# Substitutions in a minibinder against PTS sugar transporter subunit IIA

The target is PTS sugar transporter subunit IIA from Terribacillus.

Target sequence: MKLSKMFKKETKTLLYAPIEGKVVPIEEVPDEVFSQKMMGDGIAIIPSSGKVVAPADCKVEKVFETKHAIALTTDDGLELLIHVGIDTVGMKGDGFHVSVRDGQKLKAGEELMEFDIEKIQAANLNPITPVLILNPENAGTIQKSYAANALPAVTEVLAIKN

Starting binder sequence: QKRRFNESRFEKILKVFMRRFENMKGADADEKIERILDYLDIIEFFFGVKGGDDDPEVKKIIEEVKKELEKKRKKKEE

Here is the predicted structure of the unmutated complex.
Amino acid sequence: MKLSKMFKKETKTLLYAPIEGKVVPIEEVPDEVFSQKMMGDGIAIIPSSGKVVAPADCKVEKVFETKHAIALTTDDGLELLIHVGIDTVGMKGDGFHVSVRDGQKLKAGEELMEFDIEKIQAANLNPITPVLILNPENAGTIQKSYAANALPAVTEVLAIKN
Amino acid sequence: QKRRFNESRFEKILKVFMRRFENMKGADADEKIERILDYLDIIEFFFGVKGGDDDPEVKKIIEEVKKELEKKRKKKEE
Repeated sequence: MKLSKMFKKETKTLLYAPIEGKVVPIEEVPDEVFSQKMMGDGIAIIPSSGKVVAPADCKVEKVFETKHAIALTTDDGLELLIHVGIDTVGMKGDGFHVSVRDGQKLKAGEELMEFDIEKIQAANLNPITPVLILNPENAGTIQKSYAANALPAVTEVLAIKN
Repeated sequence: QKRRFNESRFEKILKVFMRRFENMKGADADEKIERILDYLDIIEFFFGVKGGDDDPEVKKIIEEVKKELEKKRKKKEE
């Protein structure tokens, strides 16, 4: 028997931080829909900058109506949600500027959108941003990497192993 | 192509929405309803409607919840 058949080839998808900031466990998000992983599993970023970039080579699946959230599918087939802030739908798009449209293909590090951290804070809302894999049961093993100050498109935050 | 979350996750989220609905009080009721609708929109996009692979039962439940929330919103405005 060949030993190579006994060891499955490890396939790894890497997701980079889409936002500059502190990477924390998803459980720290002050909304149980995110913190209890009801929407999916991943990490959250407490942003220090309002620029959002693609975390991997991907396609934009949906820019939500109020521009506070974007759904992506990576070229490797991971389905992602980036949800800027908590309860930010109530800002009705004020402070959000999306650079992309549904169906657009991006390389890792290309700009998705910008948001105004100060406007979110002025609205008495939390800018903490969940970055989630929407169906983690189909994604294999998720490895999370936390960071005190992630750099967008440089710092690895999630790795998916099959 | 495939469903993005299972029925158990949906039921957990629905219980949270129902609890928030029952506890809506005071000046923030419209904002609470809008937040619930935001999360339903995201779930509906990923669970049921994209690509035609909808679970018709889950779609019905989402539509009924949206209808009940809109009734409460309209009733308050009157």

Every structure and binding outcome here comes from a computed prediction of the interface, not from a measurement.

Design 1. The binder's second helix takes Asp38 to Ile and Tyr39 to Leu. Asp38 hydrogen-bonds to target His68 and His83, while Tyr39 hydrogen-bonds to target Asp31 and rests on Val33, Phe34 and Met39. Here is the prediction for the pair: binding is down. No reliable pose emerges, so the new contacts are unknown. Neither new side chain can hydrogen-bond, a plausible cause, and the starting binder remains the parent.

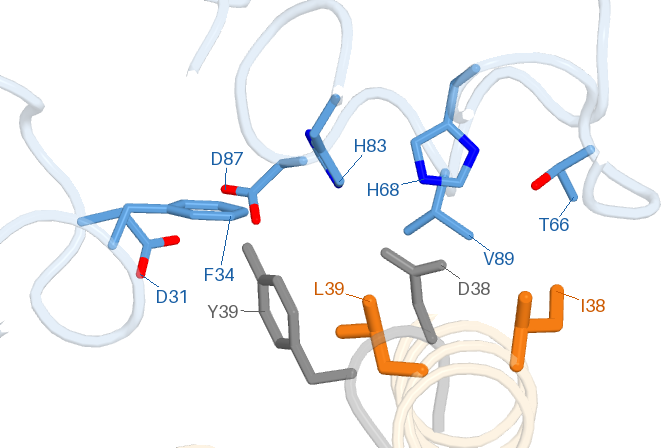
Binder Asp38 to Ile and Tyr39 to Leu near target Asp31, Phe34, His68 and His83, with old side chains gray, new ones orange and target residues blue. The close-ups each come from a single predicted structure, whose polar contacts are dashed; the text follows the consensus of the predictions, so the two can differ.

Design 2. Binder Asn6 to Gln alters a residue that grazes target Glu137, and Phe46 to Gln replaces a ring lying against target Ala71 and Leu134. With both, the binder likely ranks alongside the parent, which stays. Gln6 has no lasting contact, but Gln46 touches Leu134 and hydrogen-bonds to the target backbone there and at Met39. Those bonds may offset losing the ring and binder Arg9's salt bridge to Glu137.

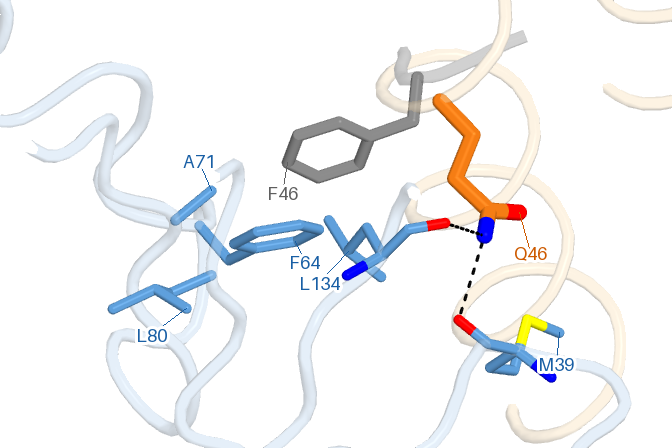
Binder Phe46 to Gln near target Met39, Ala71 and Leu134.

Design 3. The binder receives Val16 to Arg, Arg19 to Gly and Phe45 to Val. Val16 touches target Glu32 and Met38, Arg19 pairs with Glu32, and Phe45 covers target Glu61, Lys62 and Phe64. Against the parent, this variant ties on predicted affinity and is set aside. Gly19 gives up the salt bridge, Arg16 keeps Met38 and hydrogen-bonds to target Gln36, and Val45 still reaches Lys62 and Phe64. Gains may balance losses, or these contacts may matter little.

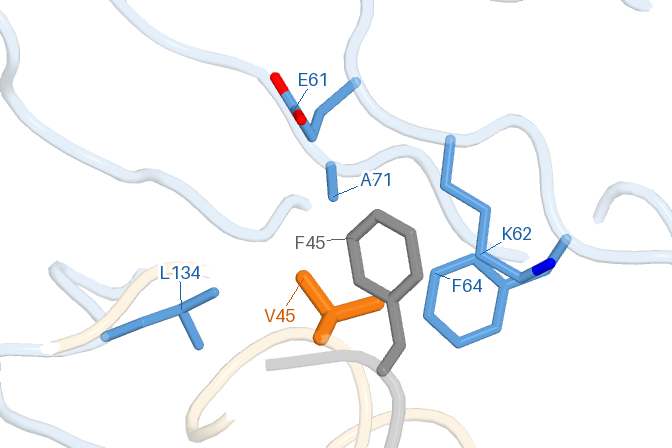
Binder Phe45 to Val beside target Glu61, Lys62 and Phe64.

Design 4. Next come Arg35 to Phe and Phe45 to Ile, both in the binder's second helix. Arg35 forms a salt bridge with target Asp87, and Phe45 lies across target Glu61, Lys62 and Phe64. The variant is predicted to engage the target less strongly than the parent and is dropped. Its pose is too uncertain to read. Since the similar Val45 is tolerated in design 3, suspicion falls on Phe35, which offers the aspartate no polar partner.

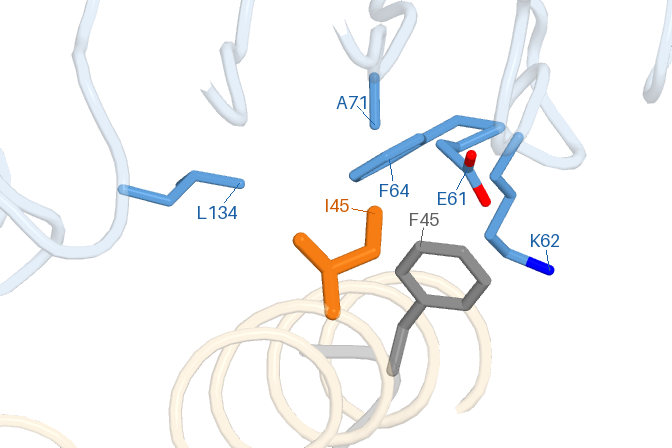
Binder Phe45 to Ile near target Glu61, Lys62 and Phe64.

Design 5. Binder Arg4 to Asn changes a residue off the interface, and Asp38 to Leu replaces the partner of target His68, His83 and Val89. This variant is expected to bind worse, so the parent stands. Asn4 makes no contact, and Leu38 keeps only Val89. Both histidine hydrogen bonds vanish, as does binder Tyr39's bond to target Asp31. The histidines seem to need a polar partner that leucine cannot supply.

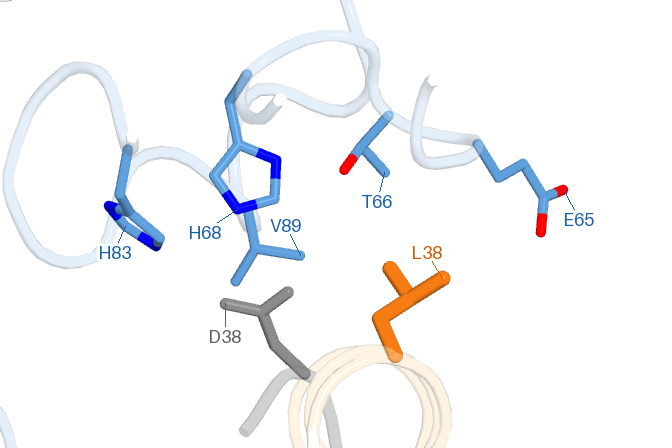
Binder Asp38 to Leu facing target His68, His83 and Val89.

Design 6. Binder Glu34 to Asp shortens the acid paired with target Lys92, and Val58 to Ile enlarges a third-helix residue with no target contact. The computed call is that binding goes up, and this design becomes the parent. Asp34 keeps the salt bridge and Ile58 stays off the target, so the contacts do not explain the gain. A less mobile acid or better packing within the binder might contribute.

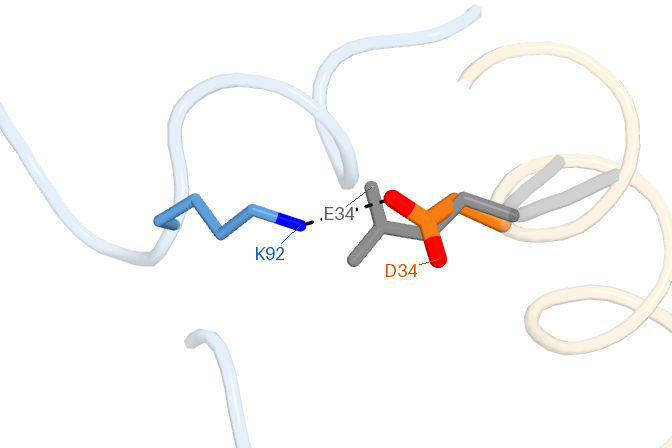
Binder Glu34 to Asp beside target Lys92.

Design 7. The substitutions are Asn6 to Ala, where the binder's first helix brushes target Glu137, and Arg35 to Thr, at the salt bridge with target Asp87. With these, the binder is predicted to rank far above the parent, and both are carried forward. Ala6 leaves the target alone, while Thr35 hydrogen-bonds to Asp87. A compact polar side chain may fit here better than a long, flexible one, but alanine also favors helices, and the two effects cannot be separated.

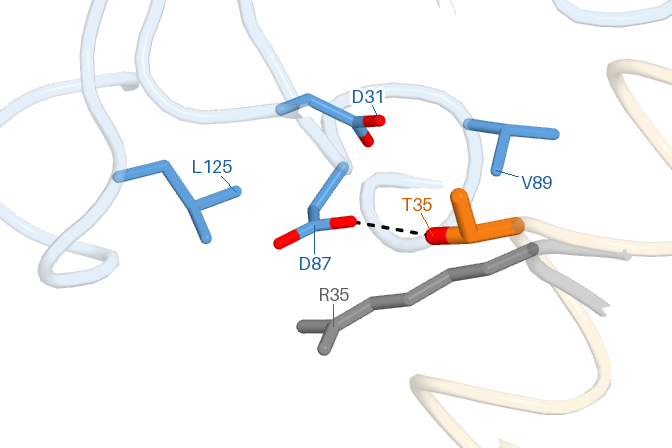
Binder Arg35 to Thr near target Asp87 and Val89.

Design 8. Binder Asp38 to Glu lengthens the acid at target His68 and His83, and Tyr39 to Ile removes the ring spanning target Asp31, Val33, Phe34 and Met39. Against the parent, the variant loses heavily on predicted affinity and is discarded. Glu38 keeps both histidine bonds, but Ile39 loses Asp31 and only skims the three hydrophobic residues. The missing tyrosine is the likelier cause, though the longer acid could also shift the helix.

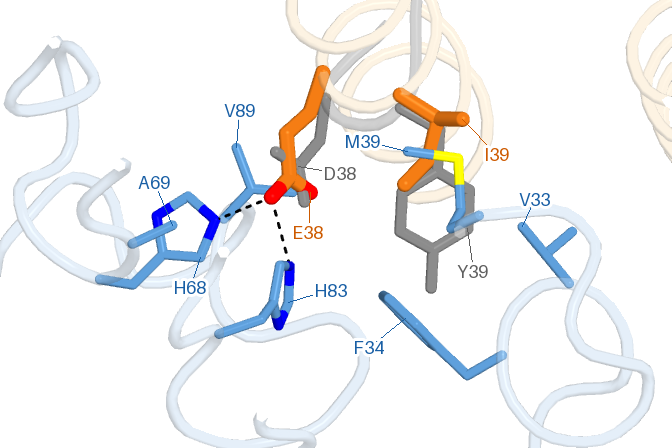
Binder Asp38 to Glu and Tyr39 to Ile near target Val33, Phe34, Met39, His68 and His83.

Design 9. This binder carries Lys12 to Arg and Lys50 to Phe. Lys12 leans on target Met38, while Lys50 touches target Glu79 and forms a salt bridge with Glu61. In the model it engages the target about as strongly as the parent, which is retained. Arg12 keeps Met38 and adds a hydrogen bond to the backbone of target Gln36. Phe50 lies against both glutamates and target Leu134, so added packing may make up for the lost charge pair.

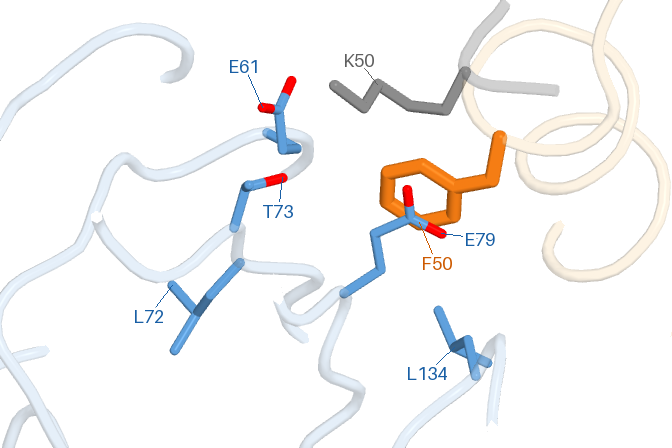
Binder Lys50 to Phe near target Glu61, Glu79 and Leu134.

Design 10. Binder Ile42 to Lys changes a residue nestled among target Met39, Phe64 and Leu81, and Phe46 to Leu changes the one on target Leu134. The variant probably binds much worse and is not kept. Leu46 preserves its contact. Lys42 leaves Leu81 and hydrogen-bonds to target His68, while binder Asp38 loses its bond to target His83 and binder Thr35 its bond to target Asp87. A charge in this hydrophobic patch appears to upset the neighboring polar network.

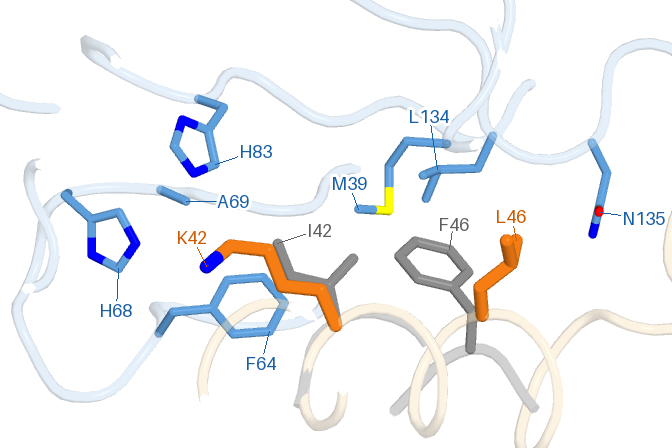
Binder Ile42 to Lys and Phe46 to Leu near target Met39, Phe64, His68, His83 and Leu134.

Design 11. The binder takes Ile13 to Met, Gly26 to Pro and Phe46 to Val. Ile13 touches target Met38, Gly26 sits in a loop off the interface, and Phe46 meets target Leu134. Here the prediction is that binding rises, making this the new parent. Met13 reaches target Val33 and Met39 as well as Met38, and Val46 holds Leu134, though binder Lys50 loses target Glu61. Broader hydrophobic contact may help, as may a loop stiffened by Pro26, but no substitution is tested alone.

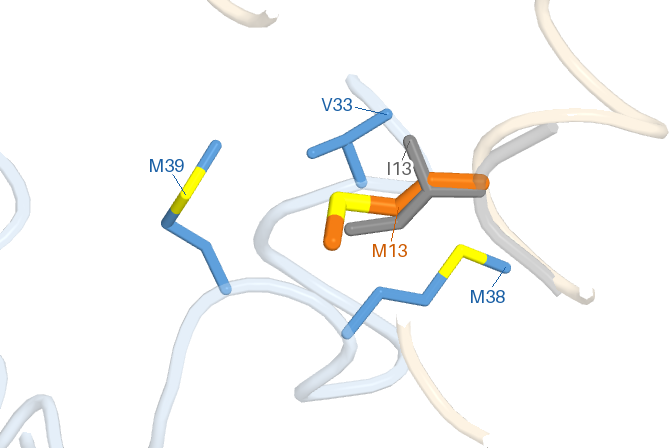
Binder Ile13 to Met against target Val33, Met38 and Met39.

Design 12. Binder Glu31 to Met replaces an acid close to the like-charged target Asp87. It comes with Asp54 to Ala and Lys60 to Glu, both away from the target. With all three, the binder likely ranks level with the parent, which stays. Met31 settles against Asp87, and the other two remain out of contact. Removing the repulsion brings no evident benefit, perhaps because water already screens it.

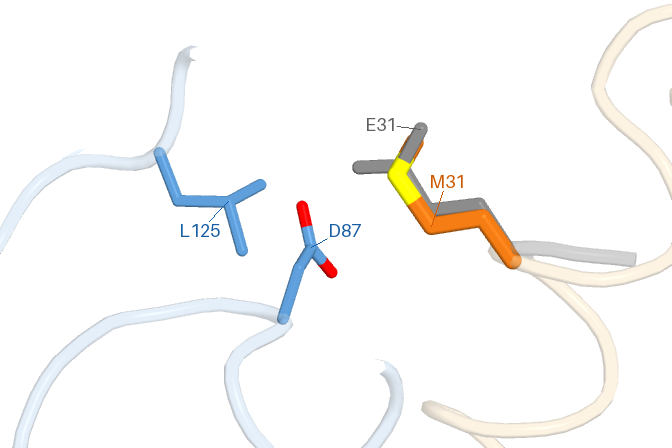
Binder Glu31 to Met near target Asp87 and Leu125.

Design 13. Binder Tyr39 to Thr shrinks the residue on target Asp31, Val33, Phe34 and Met39, and Phe45 to Met replaces the ring on target Glu61, Lys62, Phe64 and Ala71. Against the parent, this variant loses by a wide margin on computed affinity and is dropped. Thr39 reaches only Met39, Met45 keeps Phe64 and Ala71, and binder Thr35 loses its bond to target Asp87. Given the tolerance for Val45 in design 3, the lost tyrosine probably matters more.

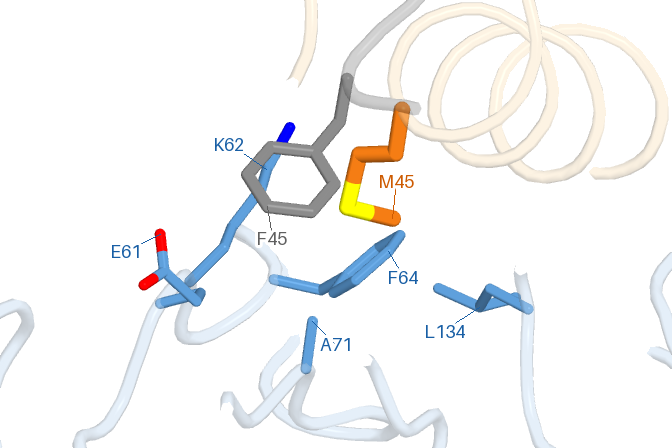
Binder Phe45 to Met near target Lys62, Phe64 and Ala71.

Design 14. The binder receives Met13 to Thr, Thr35 to Phe and Tyr39 to Phe. Met13 covers target Val33, Met38 and Met39, while Thr35 and Tyr39 hydrogen-bond to target Asp87 and Asp31, respectively. The variant is predicted to engage the target far less strongly than the parent, which stands. Thr13 makes only glancing contact. Both phenylalanines pack against the target, but neither can hydrogen-bond, and binder Asp38 loses target His68. Packing seems a poor replacement for these bonds, although Thr13 may share the blame.

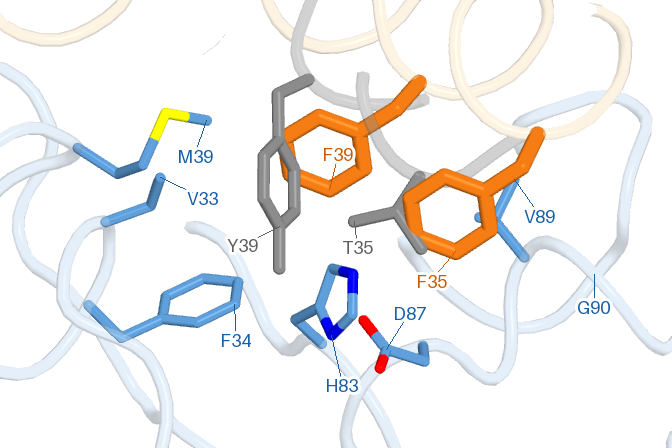
Binder Tyr39 to Phe and Thr35 to Phe near target Phe34, His83, Asp87 and Val89.

Design 15. This binder has Lys2 to Tyr, Glu31 to Leu and Tyr39 to Arg. Lys2 touches target Asn138, Glu31 lies near target Asp87, and Tyr39 links target Asp31 with Val33, Phe34 and Met39. It is expected to bind much worse and is discarded. Tyr2 adds target Glu137, and Leu31 rests on Asp87. Arg39 forms a salt bridge with Asp31 but loses Val33, suggesting that a charge pair cannot stand in for the tyrosine's fit on this largely hydrophobic surface.

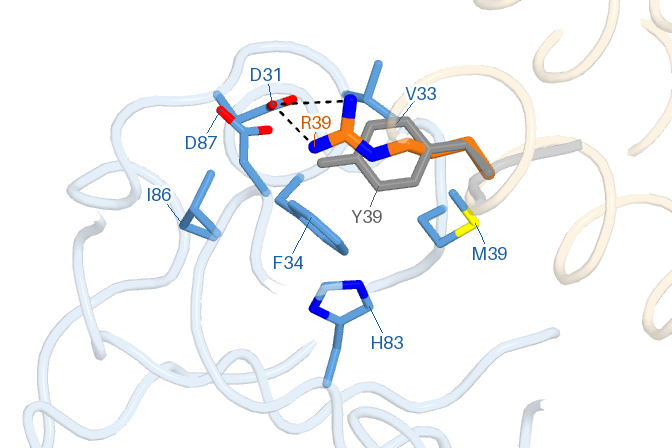
Binder Tyr39 to Arg near target Asp31, Val33, Phe34 and Met39.

Design 16. Binder Lys2 to Phe, Lys12 to Arg and Asp41 to Glu alter residues that touch target Asn138, Met38 and, faintly, Phe64, respectively. The computed verdict is that binding is flat, so the parent is unchanged. Phe2 loses contact, Arg12 again bonds to the backbone of target Gln36, and Glu41 lies on Phe64 and pairs with target Lys62. The added polar contacts may be too exposed to water to contribute much.

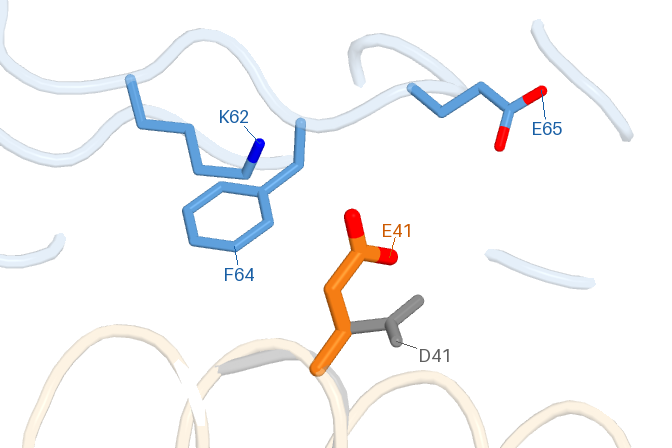
Binder Asp41 to Glu beside target Lys62 and Phe64.

Design 17. The binder takes Phe5 to Val, Met13 to Leu and Phe45 to Thr. Phe5 rests on target Glu137, Met13 on target Val33, Met38 and Met39, and Phe45 on target Glu61, Lys62, Phe64 and Ala71. With these, the binder likely ranks beside the parent and does not replace it. Val5 and Thr45 only graze their partners, while Leu13 keeps Val33 and Met38. Neither ring appears essential, and leucine seems adequate at position 13.

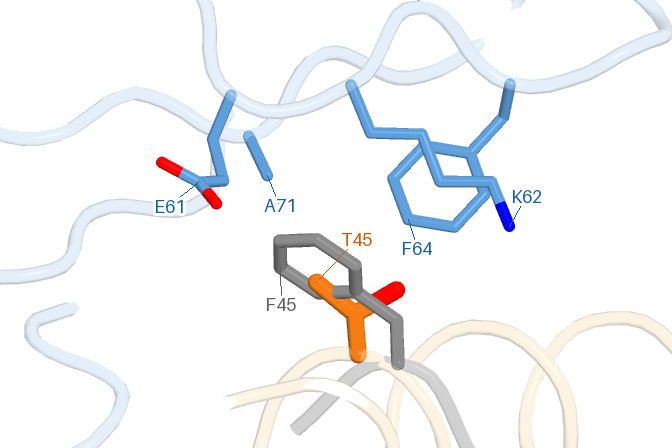
Binder Phe45 to Thr near target Glu61, Lys62, Phe64 and Ala71.

Design 18. The binder's substitutions are Lys2 to Val, Lys12 to Met and Glu77 to Ala. The lysines touch target Asn138 and Met38, respectively, and Glu77 is off the interface. Against the parent, the variant ties on modelled affinity and is set aside. Val2 and Met12 keep those contacts, Val2 adds a backbone hydrogen bond to target Asn135, and Ala77 stays clear. Neither lysine's charge seems to be needed.

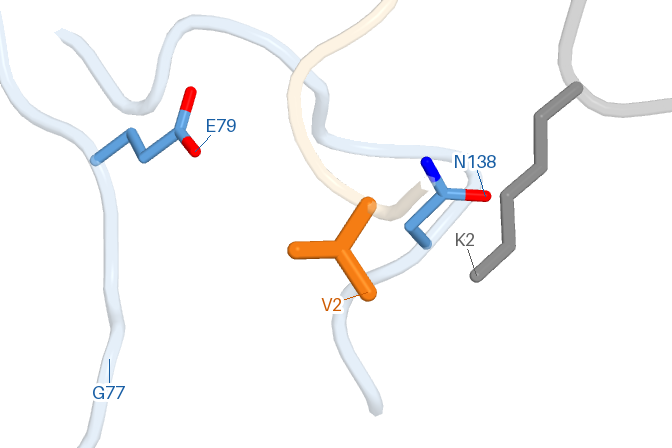
Binder Lys2 to Val near target Glu79 and Asn138, with the old binder laid onto the new pose.

Design 19. At the binder's N-terminus, Lys2 to Met changes the residue on target Asn138, and Arg3 to Ser changes one with no lasting contact. The variant is predicted to engage the target about as strongly as the parent, which stays. Met2 just brushes Asn138 and Ser3 touches nothing on the target, so this end of the helix probably contributes little.

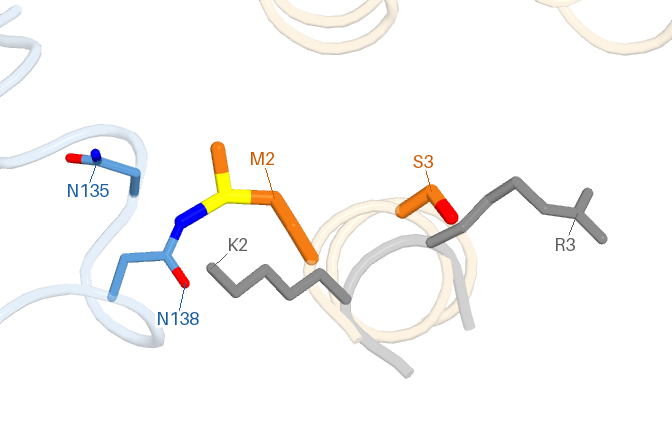
Binder Lys2 to Met and Arg3 to Ser near target Asn135 and Asn138.

The best binder overall is design 11, predicted to bind far better than the start, with a confidently modelled interface. It carries Asn6 to Ala, Ile13 to Met, Gly26 to Pro, Glu34 to Asp, Arg35 to Thr, Phe46 to Val and Val58 to Ile.

Final binder sequence: QKRRFAESRFEKMLKVFMRRFENMKPADADEKIDTILDYLDIIEFVFGVKGGDDDPEIKKIIEEVKKELEKKRKKKEE

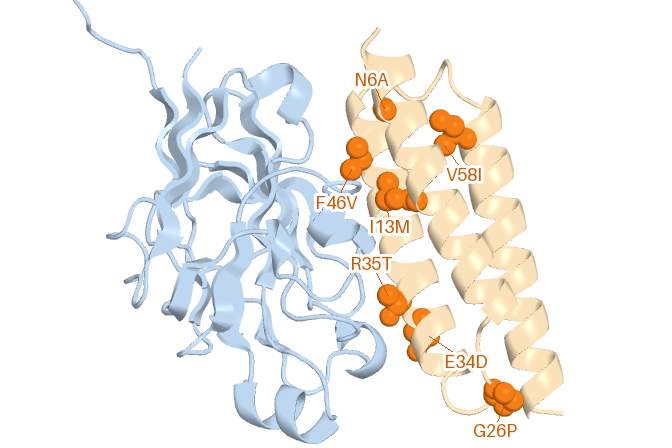
The final complex, with the target pale blue, the binder pale orange and side chains that differ from the start as orange spheres.

The predictions favor a second helix that combines hydrophobic packing with well-placed hydrogen bonds. Binder position 38 suits an acid facing target His68 and His83. Position 39 suits tyrosine, whose ring covers target Val33, Phe34 and Met39 while its hydroxyl reaches Asp31. Position 42 suits a hydrophobic residue such as isoleucine against target Met39, Phe64 and Leu81. Beside them, the best design uses a small polar Thr35 for target Asp87 and Asp34 for target Lys92.

On the binder's first helix, methionine or leucine at position 13 suits target Val33 and Met38. Arg9 and Arg20 contact the target's backbone and acidic side chains, but their importance is untested. Binder positions 2, 12, 31, 45, 46 and 50 accept varied side chains, and extra contacts at the margins bring little predicted gain.

The predictions argue against replacing Tyr39, or placing an aliphatic residue at 38, lysine at 42 or phenylalanine at 35. Because every design changes several residues together, these preferences remain inferences.